# Shaping a Helical Minibinder Against a Bacterial STAS/SEC14 Domain-Containing Protein

Target sequence: MIELLQGFPDNVAAFACHGHVTKADYETVLIPDINDKLSRHKKLRVYYEIASDFAGFDPGAVWDDTKVGLSHFLSWERLAVVSDVDWIKHSVKLFGFMMPAQLRTFPTAEADSAREWIGQPQD

Starting binder sequence: SSAENRARLRSLRYRIGAARTRYMEDDGMTAEEAFHAVARQFRDDLIQAYRDNGEDELVAELDAVIAQ

Folding the sequences together gives this model.
């Protein structure tokens, strides 16, 4: 399940992954929210949290640039990934350098720091 | 050039994503298993991208992940 998180600025797409994350969760929750925010903002920030009850991704439920639109690739300003799951943290580090955005990982215990960072003005 | 580098990184990211999807859908891998398989498959391409972009410290980290 993907939950839309509240309490973030309008230029922040904020999500939490709970239990099994399905292709339907990705296509019906995450992608529509991102596309809606991109209709109002040239640049978006993403806050992406792996919750404590997370149990895995089904096929087609992993983050995929082609599903969020390659034409929006340069629209990413900051990405925060909040997770204690090792392979997710390694994946972000090893593949994230290819993104033109500022990308950071945060331990779950530091979720408040991630919320602060994703909301800071760009210097 | 900077535009050529961005195009190469975009192409690599696309190829990695397509391979991950194939490992999960066709081979029945979990997302974690597909991550390791993709890291092995694209090792040389990733290392070249790290060197071309000043990310040389990621070479050792990639090989540590592959050895798992």
């Amino acid at each position: 399940m993907i939950e839309l998180l509240q309490g973030f600025p309008d230029n922040v797409a904020a999500f939490a992954c709970h239990g099994h994350v399905t292709k339907a969760d990705y296509e019906t929750v995450l992608i529509p929210d991102i596309n809606d925010k991109l209709s109002r903002h040239k640049k978006l920030r993403v806050y992406y949290e792996i919750a404590s009850d997370f149990a895995g991704f089904d096929p087609g439920a992993v983050w995929d640039d082609t599903k969020v639109g390659l034409s929006h690739f340069l629209s990413w300003e900051r990405l925060a990934v909040v997770s204690d799951v090792d392979w997710i943290k390694h994946s972000v580090k090893l593949f994230g350098f290819m993104m033109p955005a500022q990308l950071r990982t945060f331990p779950t215990a530091e979720a408040d720091s991630a919320r602060e960072w994703i909301g800071q003005p760009q210097d | 050039s900077s535009a050529e580098n961005r195009a190469r990184l975009r192409s690599l990211r696309y190829r990695i994503g397509a391979a991950r999807t194939r490992y999960m859908e066709d081979d029945g891998m979990t997302a974690e298993e597909a991550f390791h398989a993709v890291a092995r498959q694209f090792r040389d391409d990733l290392i070249q991208a790290y060197r071309d972009n000043g990310e040389d410290e990621l070479v050792a980290e990639l090989d540590a992940v592959i050895a798992q």

The site on the target, a bacterial STAS/SEC14 domain-containing protein, was largely hydrophobic. Helix 1 of the 68-residue binder reached from target Pro59 and Val62 to Phe97 and Met98, while helices 2 and 3 covered the target helix bearing Trp87, Leu94 and Phe95. All structures and binding outcomes here were computed, and none was tested by experiment.

Each round altered the working design, the best found up to that point, and changes were carried forward only if predicted binding improved.

## The hydrophobic face and its borders

Round 1 put isoleucine in place of Arg13 and tryptophan in place of Phe35, and predicted binding was reduced. On helix 1, Ile13 kept target Met98 and gained Leu70, but gave up Phe73, Met99 and a salt bridge to Asp65. On helix 2, the larger ring lost target His90 and Leu94. Either change could have been responsible.

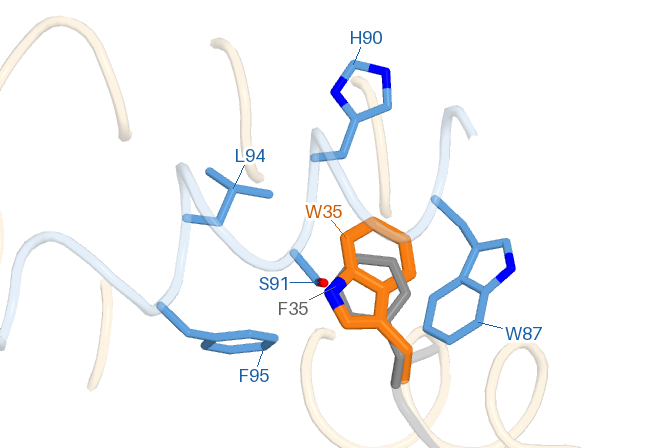
Tryptophan (orange) in place of binder Phe35 (gray), with target Trp87, His90, Ser91, Leu94 and Phe95 (blue). Throughout, dashed lines are the polar contacts of just the one model drawn; the discussion ignores those that don't recur across predictions.

With isoleucine in place of both Glu25 and Ala31, the round 2 variant was predicted to bind worse. Position 25 still only grazed target Pro59, and position 31, on helix 2, still lay against target Phe57 and Trp87. A branched side chain may have crowded those rings, but the contacts offered no clear explanation.

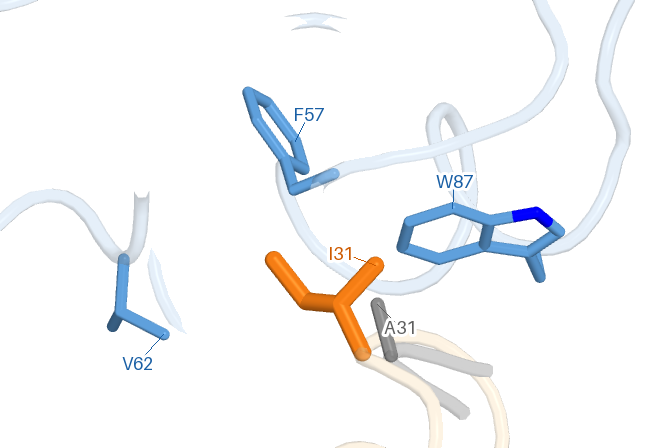
Isoleucine in place of binder Ala31, with target Phe57, Val62 and Trp87.

Round 3, with aspartate in place of Met24 and leucine in place of Tyr50, was strongly disfavored by the calculation. No reliable bound arrangement emerged. Met24 had rested on target Pro59 and Val62, nonpolar neighbors ill suited to a charge. Tyr50 had touched target Phe97 and hydrogen-bonded to the backbone of Leu94, a bond that a leucine side chain cannot make.

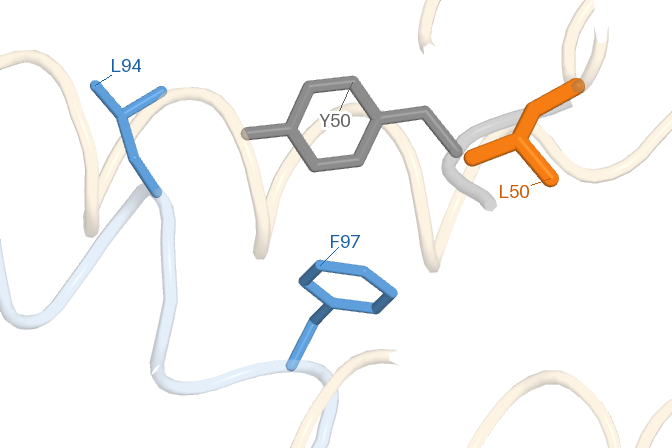
Leucine in place of binder Tyr50, superimposed on the earlier design's pose, with target Leu94 and Phe97.

## Along helix 1

Round 4 introduced arginine in place of Leu9 and serine in place of Tyr14, leaving predicted binding essentially unchanged. Arg9 retained target Phe97 and Met98, plausibly through the hydrocarbon part of its side chain. The short serine lost tyrosine's contact with target Thr66. Neither change was kept.

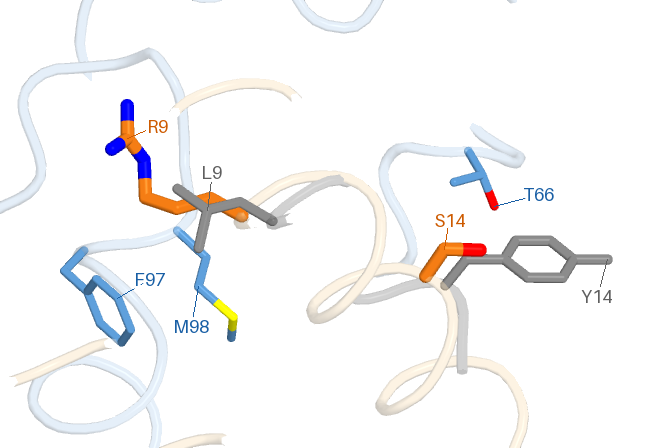
Arginine and serine in place of binder Leu9 and Tyr14, with target Thr66, Phe97 and Met98.

Glutamine in place of Tyr14 and tryptophan in place of Met24 underperformed in silico in round 5. Gln14 had no lasting contact with the target, whereas Trp24 spread across the target stretch from Phe57 to Val62. Covering more surface evidently did not guarantee a better fit.

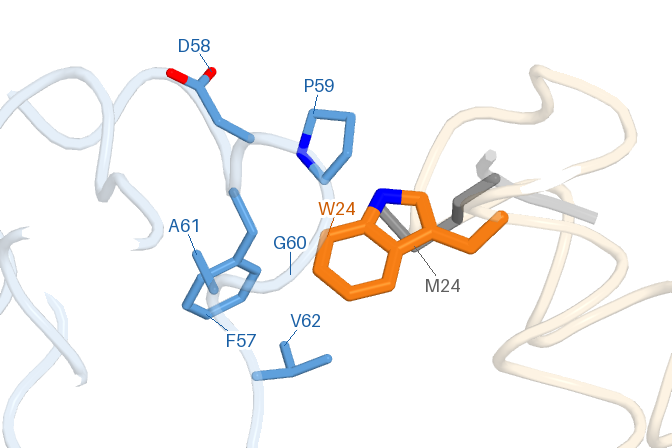
Tryptophan in place of binder Met24, with target residues Phe57 through Val62.

In round 6, methionine in place of Arg20 and serine in place of Ala64 made little difference to predicted binding. Arg20 had touched target Val62 and hydrogen-bonded to the backbone of Trp63, and methionine did neither. Position 64, on helix 3, had no stable target contact in either form. The arginine's interactions therefore appeared dispensable, although the working design retained it.

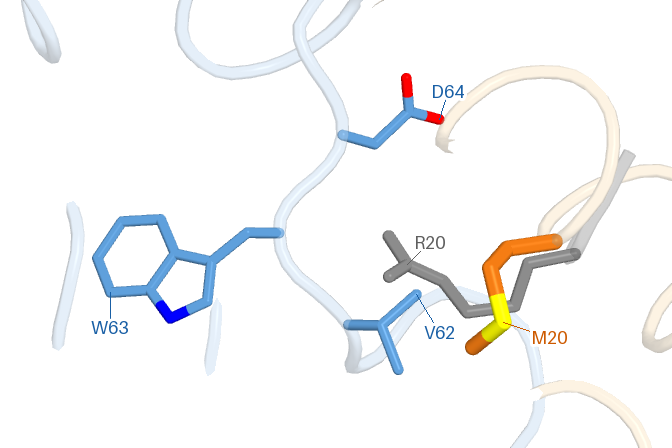
Methionine in place of binder Arg20, with target Val62, Trp63 and Asp64.

## Around target Trp87 and Phe57

Round 7 tested asparagine in place of Phe35 alone, and the variant was expected to be a much weaker binder. The phenyl ring had nestled among target Trp87, His90, Ser91, Leu94 and Phe95. Asparagine kept only Phe95 and a hydrogen bond to Ser91, which apparently could not make up for the lost aromatic packing.

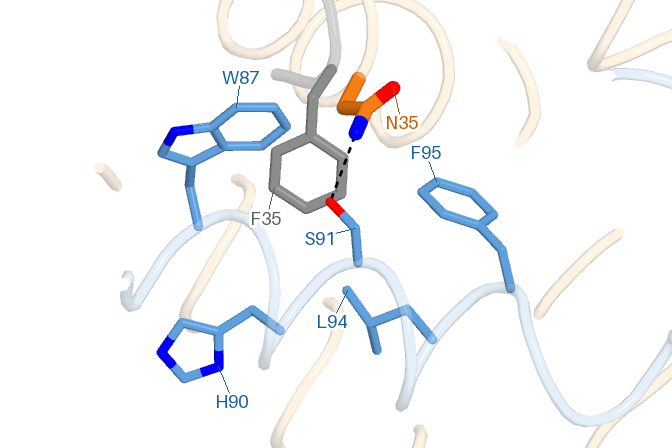
Asparagine in place of binder Phe35, with target Trp87, His90, Ser91, Leu94 and Phe95.

Round 8 combined histidine in place of Glu32 with tryptophan in place of Glu61, and predicted binding was sharply reduced. His32 scarcely reached target Trp87, against which the glutamate had rested. On helix 3, Trp61 touched target His90, Lys93 and Leu94 but could not preserve the salt bridge to Lys93. The binder also shifted, separating its Phe35 from target Trp87, so the cost may have extended beyond the altered positions.

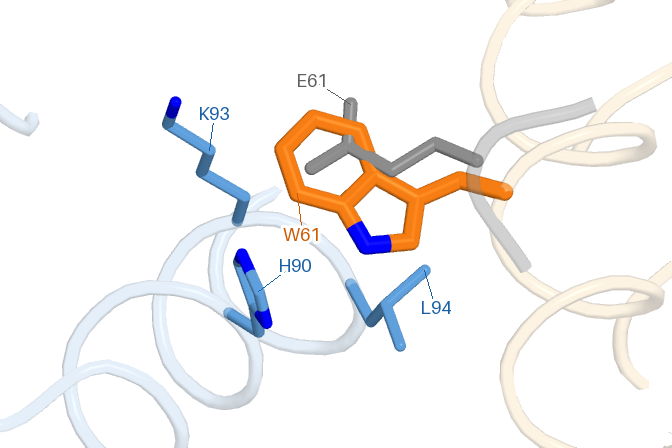
Tryptophan in place of binder Glu61, with target His90, Lys93 and Leu94.

Tryptophan in place of Met24, tried by itself in round 9, was disfavored by the calculation. The ring reached target Phe57, Ala61 and Val62 but lost Pro59, and binder Arg20 came away from target Val62. Together with round 5, this suggested that flexible methionine fitted the surface better than a bulky, rigid ring.

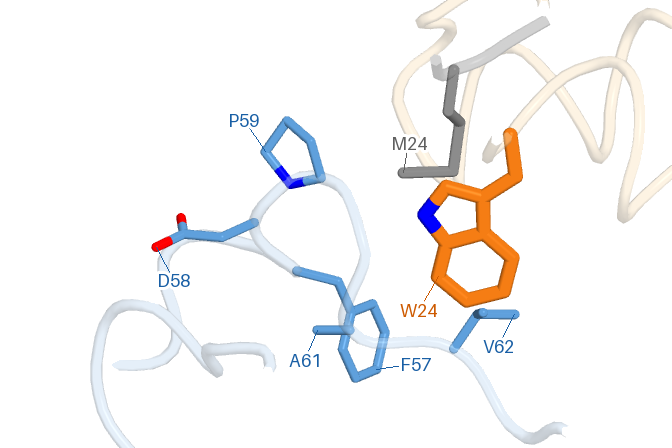
Tryptophan in place of binder Met24, with target Phe57, Pro59, Ala61 and Val62.

## The two ends of the site

The round 10 variant, with leucine in place of Arg13 and phenylalanine in place of Ala49, was predicted to bind far worse. Leu13 lay against target Leu70 and Met98, without arginine's salt bridge. On helix 2, Phe49 met target Phe97 as alanine had, while binder Leu9 lost that partner. Crowding around Phe97 was possible, but this round could not separate the changes.

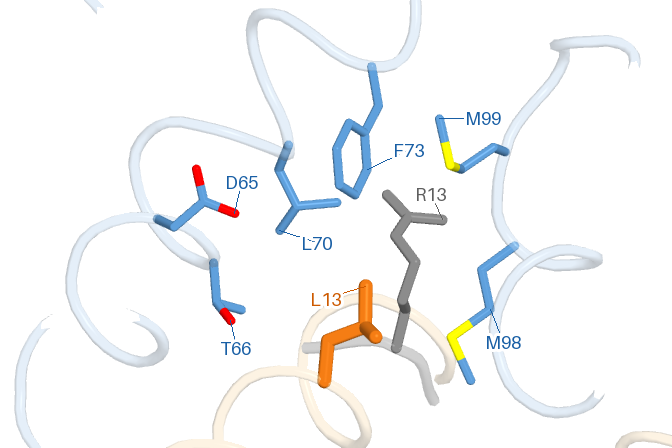
Leucine in place of binder Arg13, with target Asp65, Leu70, Phe73, Met98 and Met99.

Round 11 paired isoleucine in place of Ala31 with proline in place of Glu61 and underperformed severely in silico. The binder could not be placed on the target with confidence. Proline removed the charge that had paired with target Lys93 and may have distorted helix 3, while Ile31, also present in round 2, may have added to the cost.

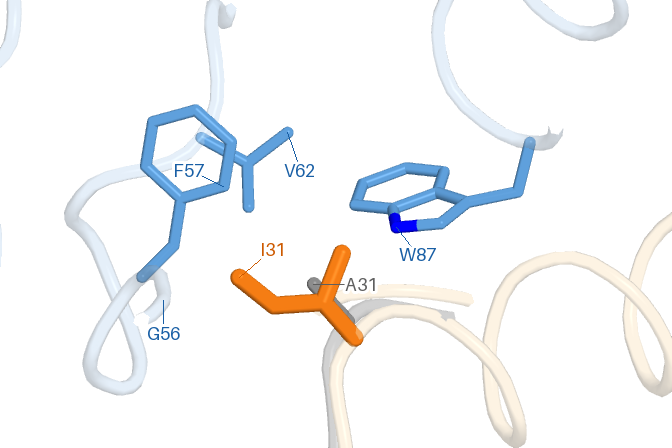
Isoleucine in place of binder Ala31, superimposed on the earlier design's pose, with target Phe57, Val62 and Trp87.

Methionine in place of Glu32 and tyrosine in place of Leu62 greatly reduced predicted binding in round 12. Again there was no dependable model of the complex. The original residues had contacted target Trp87 and Leu94, respectively. A larger tyrosine might have disturbed the seating of helix 3, but the cause remained unresolved.

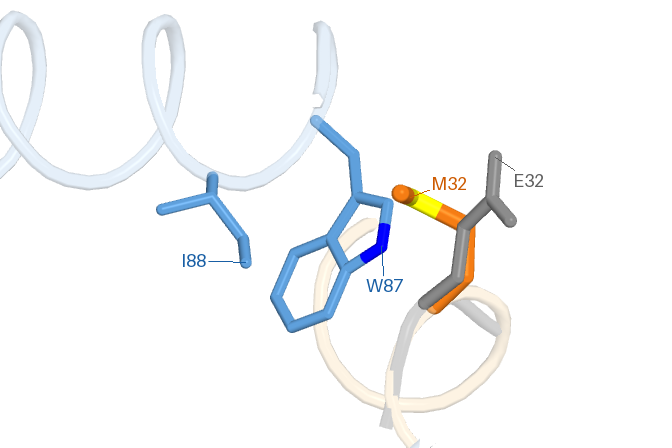
Methionine in place of binder Glu32, superimposed on the earlier design's pose, with target Trp87 and Ile88.

## The patch around target Met98

Round 13 put lysine in place of Arg10 and leucine in place of Arg13, and predicted binding was improved. Arg10 had made no persistent contact, but Lys10 lay along target Leu70 and Phe73. Leu13 gave up the salt bridge to target Asp65 and settled among Leu70, Met98 and Met99, while binder Tyr14 moved from target Thr66 to Trp63 and Leu70. Hydrophobic packing seemed to outweigh the lost charge pair, although neither change could be credited alone. Both entered the working design.

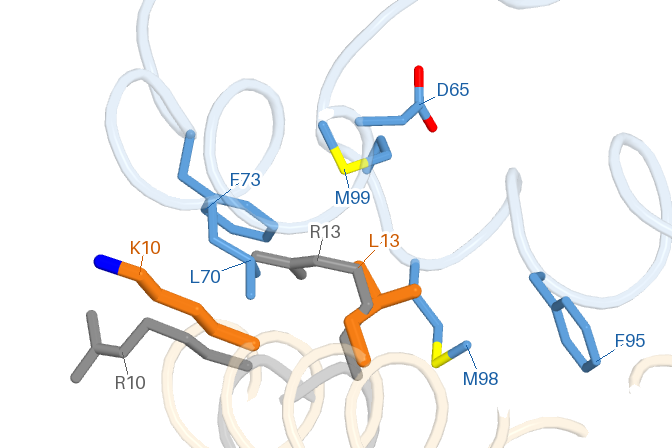
Lysine and leucine in place of binder Arg10 and Arg13, with target Asp65, Leu70, Phe73, Met98 and Met99.

Asparagine in place of Leu9 outperformed that design in silico in round 14. This helix 1 position kept target Met98 but released Phe97, which gained a contact with binder Glu55. The polar side chain may have let its neighbors settle differently, though the contacts did not fully explain the gain. Asn9 was carried forward.

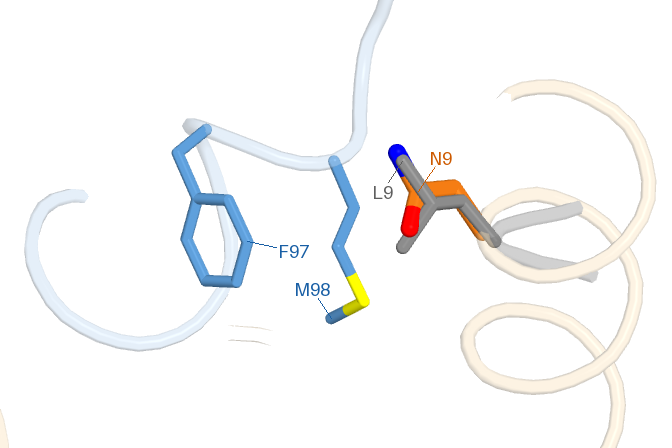
Asparagine in place of binder Leu9, with target Phe97 and Met98.

## Across helices 1 and 2

With leucine in place of Ala39 and proline in place of Asp44, the round 15 variant was expected to be a stronger binder. Neither helix 2 position had steadily engaged the target. Leu39 now reached target Leu94 and Phe95, while binder Val38 lost Phe95 and Pro44 remained out of contact. Leucine probably filled a hydrophobic gap, but it was not tested alone. Both changes were kept.

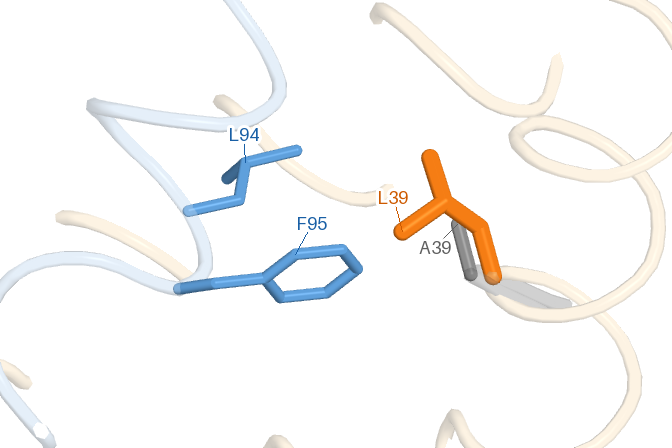
Leucine in place of binder Ala39, with target Leu94 and Phe95.

Round 16 brought valine in place of Thr21 and glutamine in place of Glu33, and predicted binding stayed about level. Valine, similar in shape to threonine, kept target Trp63 and exchanged Pro59 for Val62. Position 33 had no regular target partner before or after. The working design stood.

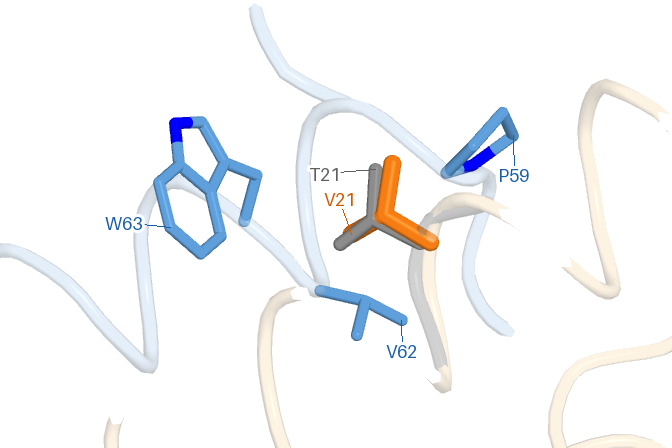
Valine in place of binder Thr21, with target Pro59, Val62 and Trp63.

In round 17, tryptophan in place of both Asn9 and Tyr50 was heavily disfavored by the calculation. Trp9 extended beyond target Met98 to Phe73, Phe95 and Phe97, but binder Leu12 and Leu13 lost Met98. Trp50 still touched target Leu94 and Phe97 without tyrosine's hydrogen bond, and a bond from binder Lys10 to the backbone of target Leu70 also disappeared. The added bulk may have displaced established interactions.

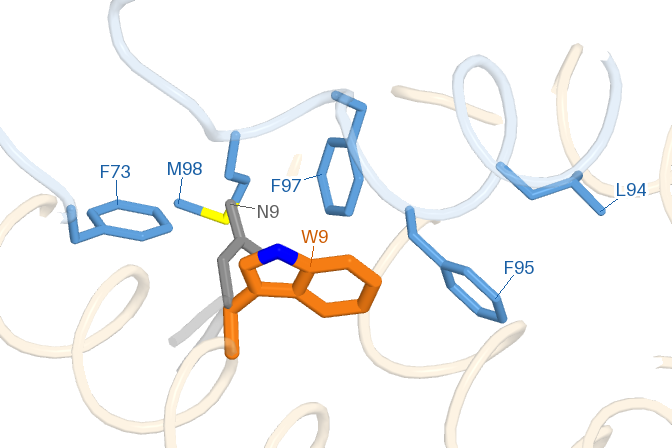
Tryptophan in place of binder Asn9, with target Phe73, Phe95, Phe97 and Met98.

## The interface as a whole

The best design came from round 15 and was predicted to bind far better than the starting sequence, with a confidently modelled interface. It carried Asn9, Lys10, Leu13, Leu39 and Pro44.

Final binder sequence: SSAENRARNKSLLYRIGAARTRYMEDDGMTAEEAFHAVLRQFRPDLIQAYRDNGEDELVAELDAVIAQ

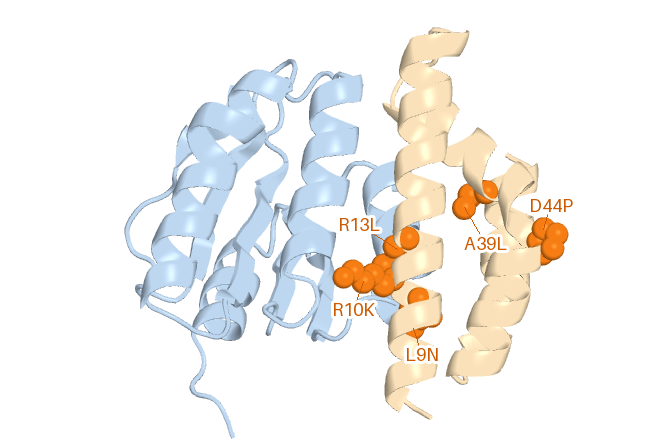
The final complex, with the target in pale blue, the binder in pale orange and side chains that differ from the start as orange spheres.

The predictions favored closely fitted nonpolar side chains over target Leu94 and Phe95, most clearly binder Phe35, joined by Leu39 (introduced with Pro44). Over target Leu70, Phe73 and Met98, they favored binder Lys10 together with Leu13, and a small polar asparagine at position 9. Flexible Met24 suited target Pro59 and Val62. The best design also preserved Tyr50 with its hydrogen bond to the target backbone, Glu61 opposite target Lys93, small alanines at 31 and 49, and binder Glu32 and Leu62, although the evidence for these came only from paired changes.

The calculations argued against a small polar residue at binder position 35 and tryptophan at 24. Less certainly, they disfavored larger aromatic rings at 9, 35, 49, 50, 61 and 62, isoleucine at 31 and proline at 61. On this target, they rewarded side chains that fitted the available space more than those that simply touched more surface.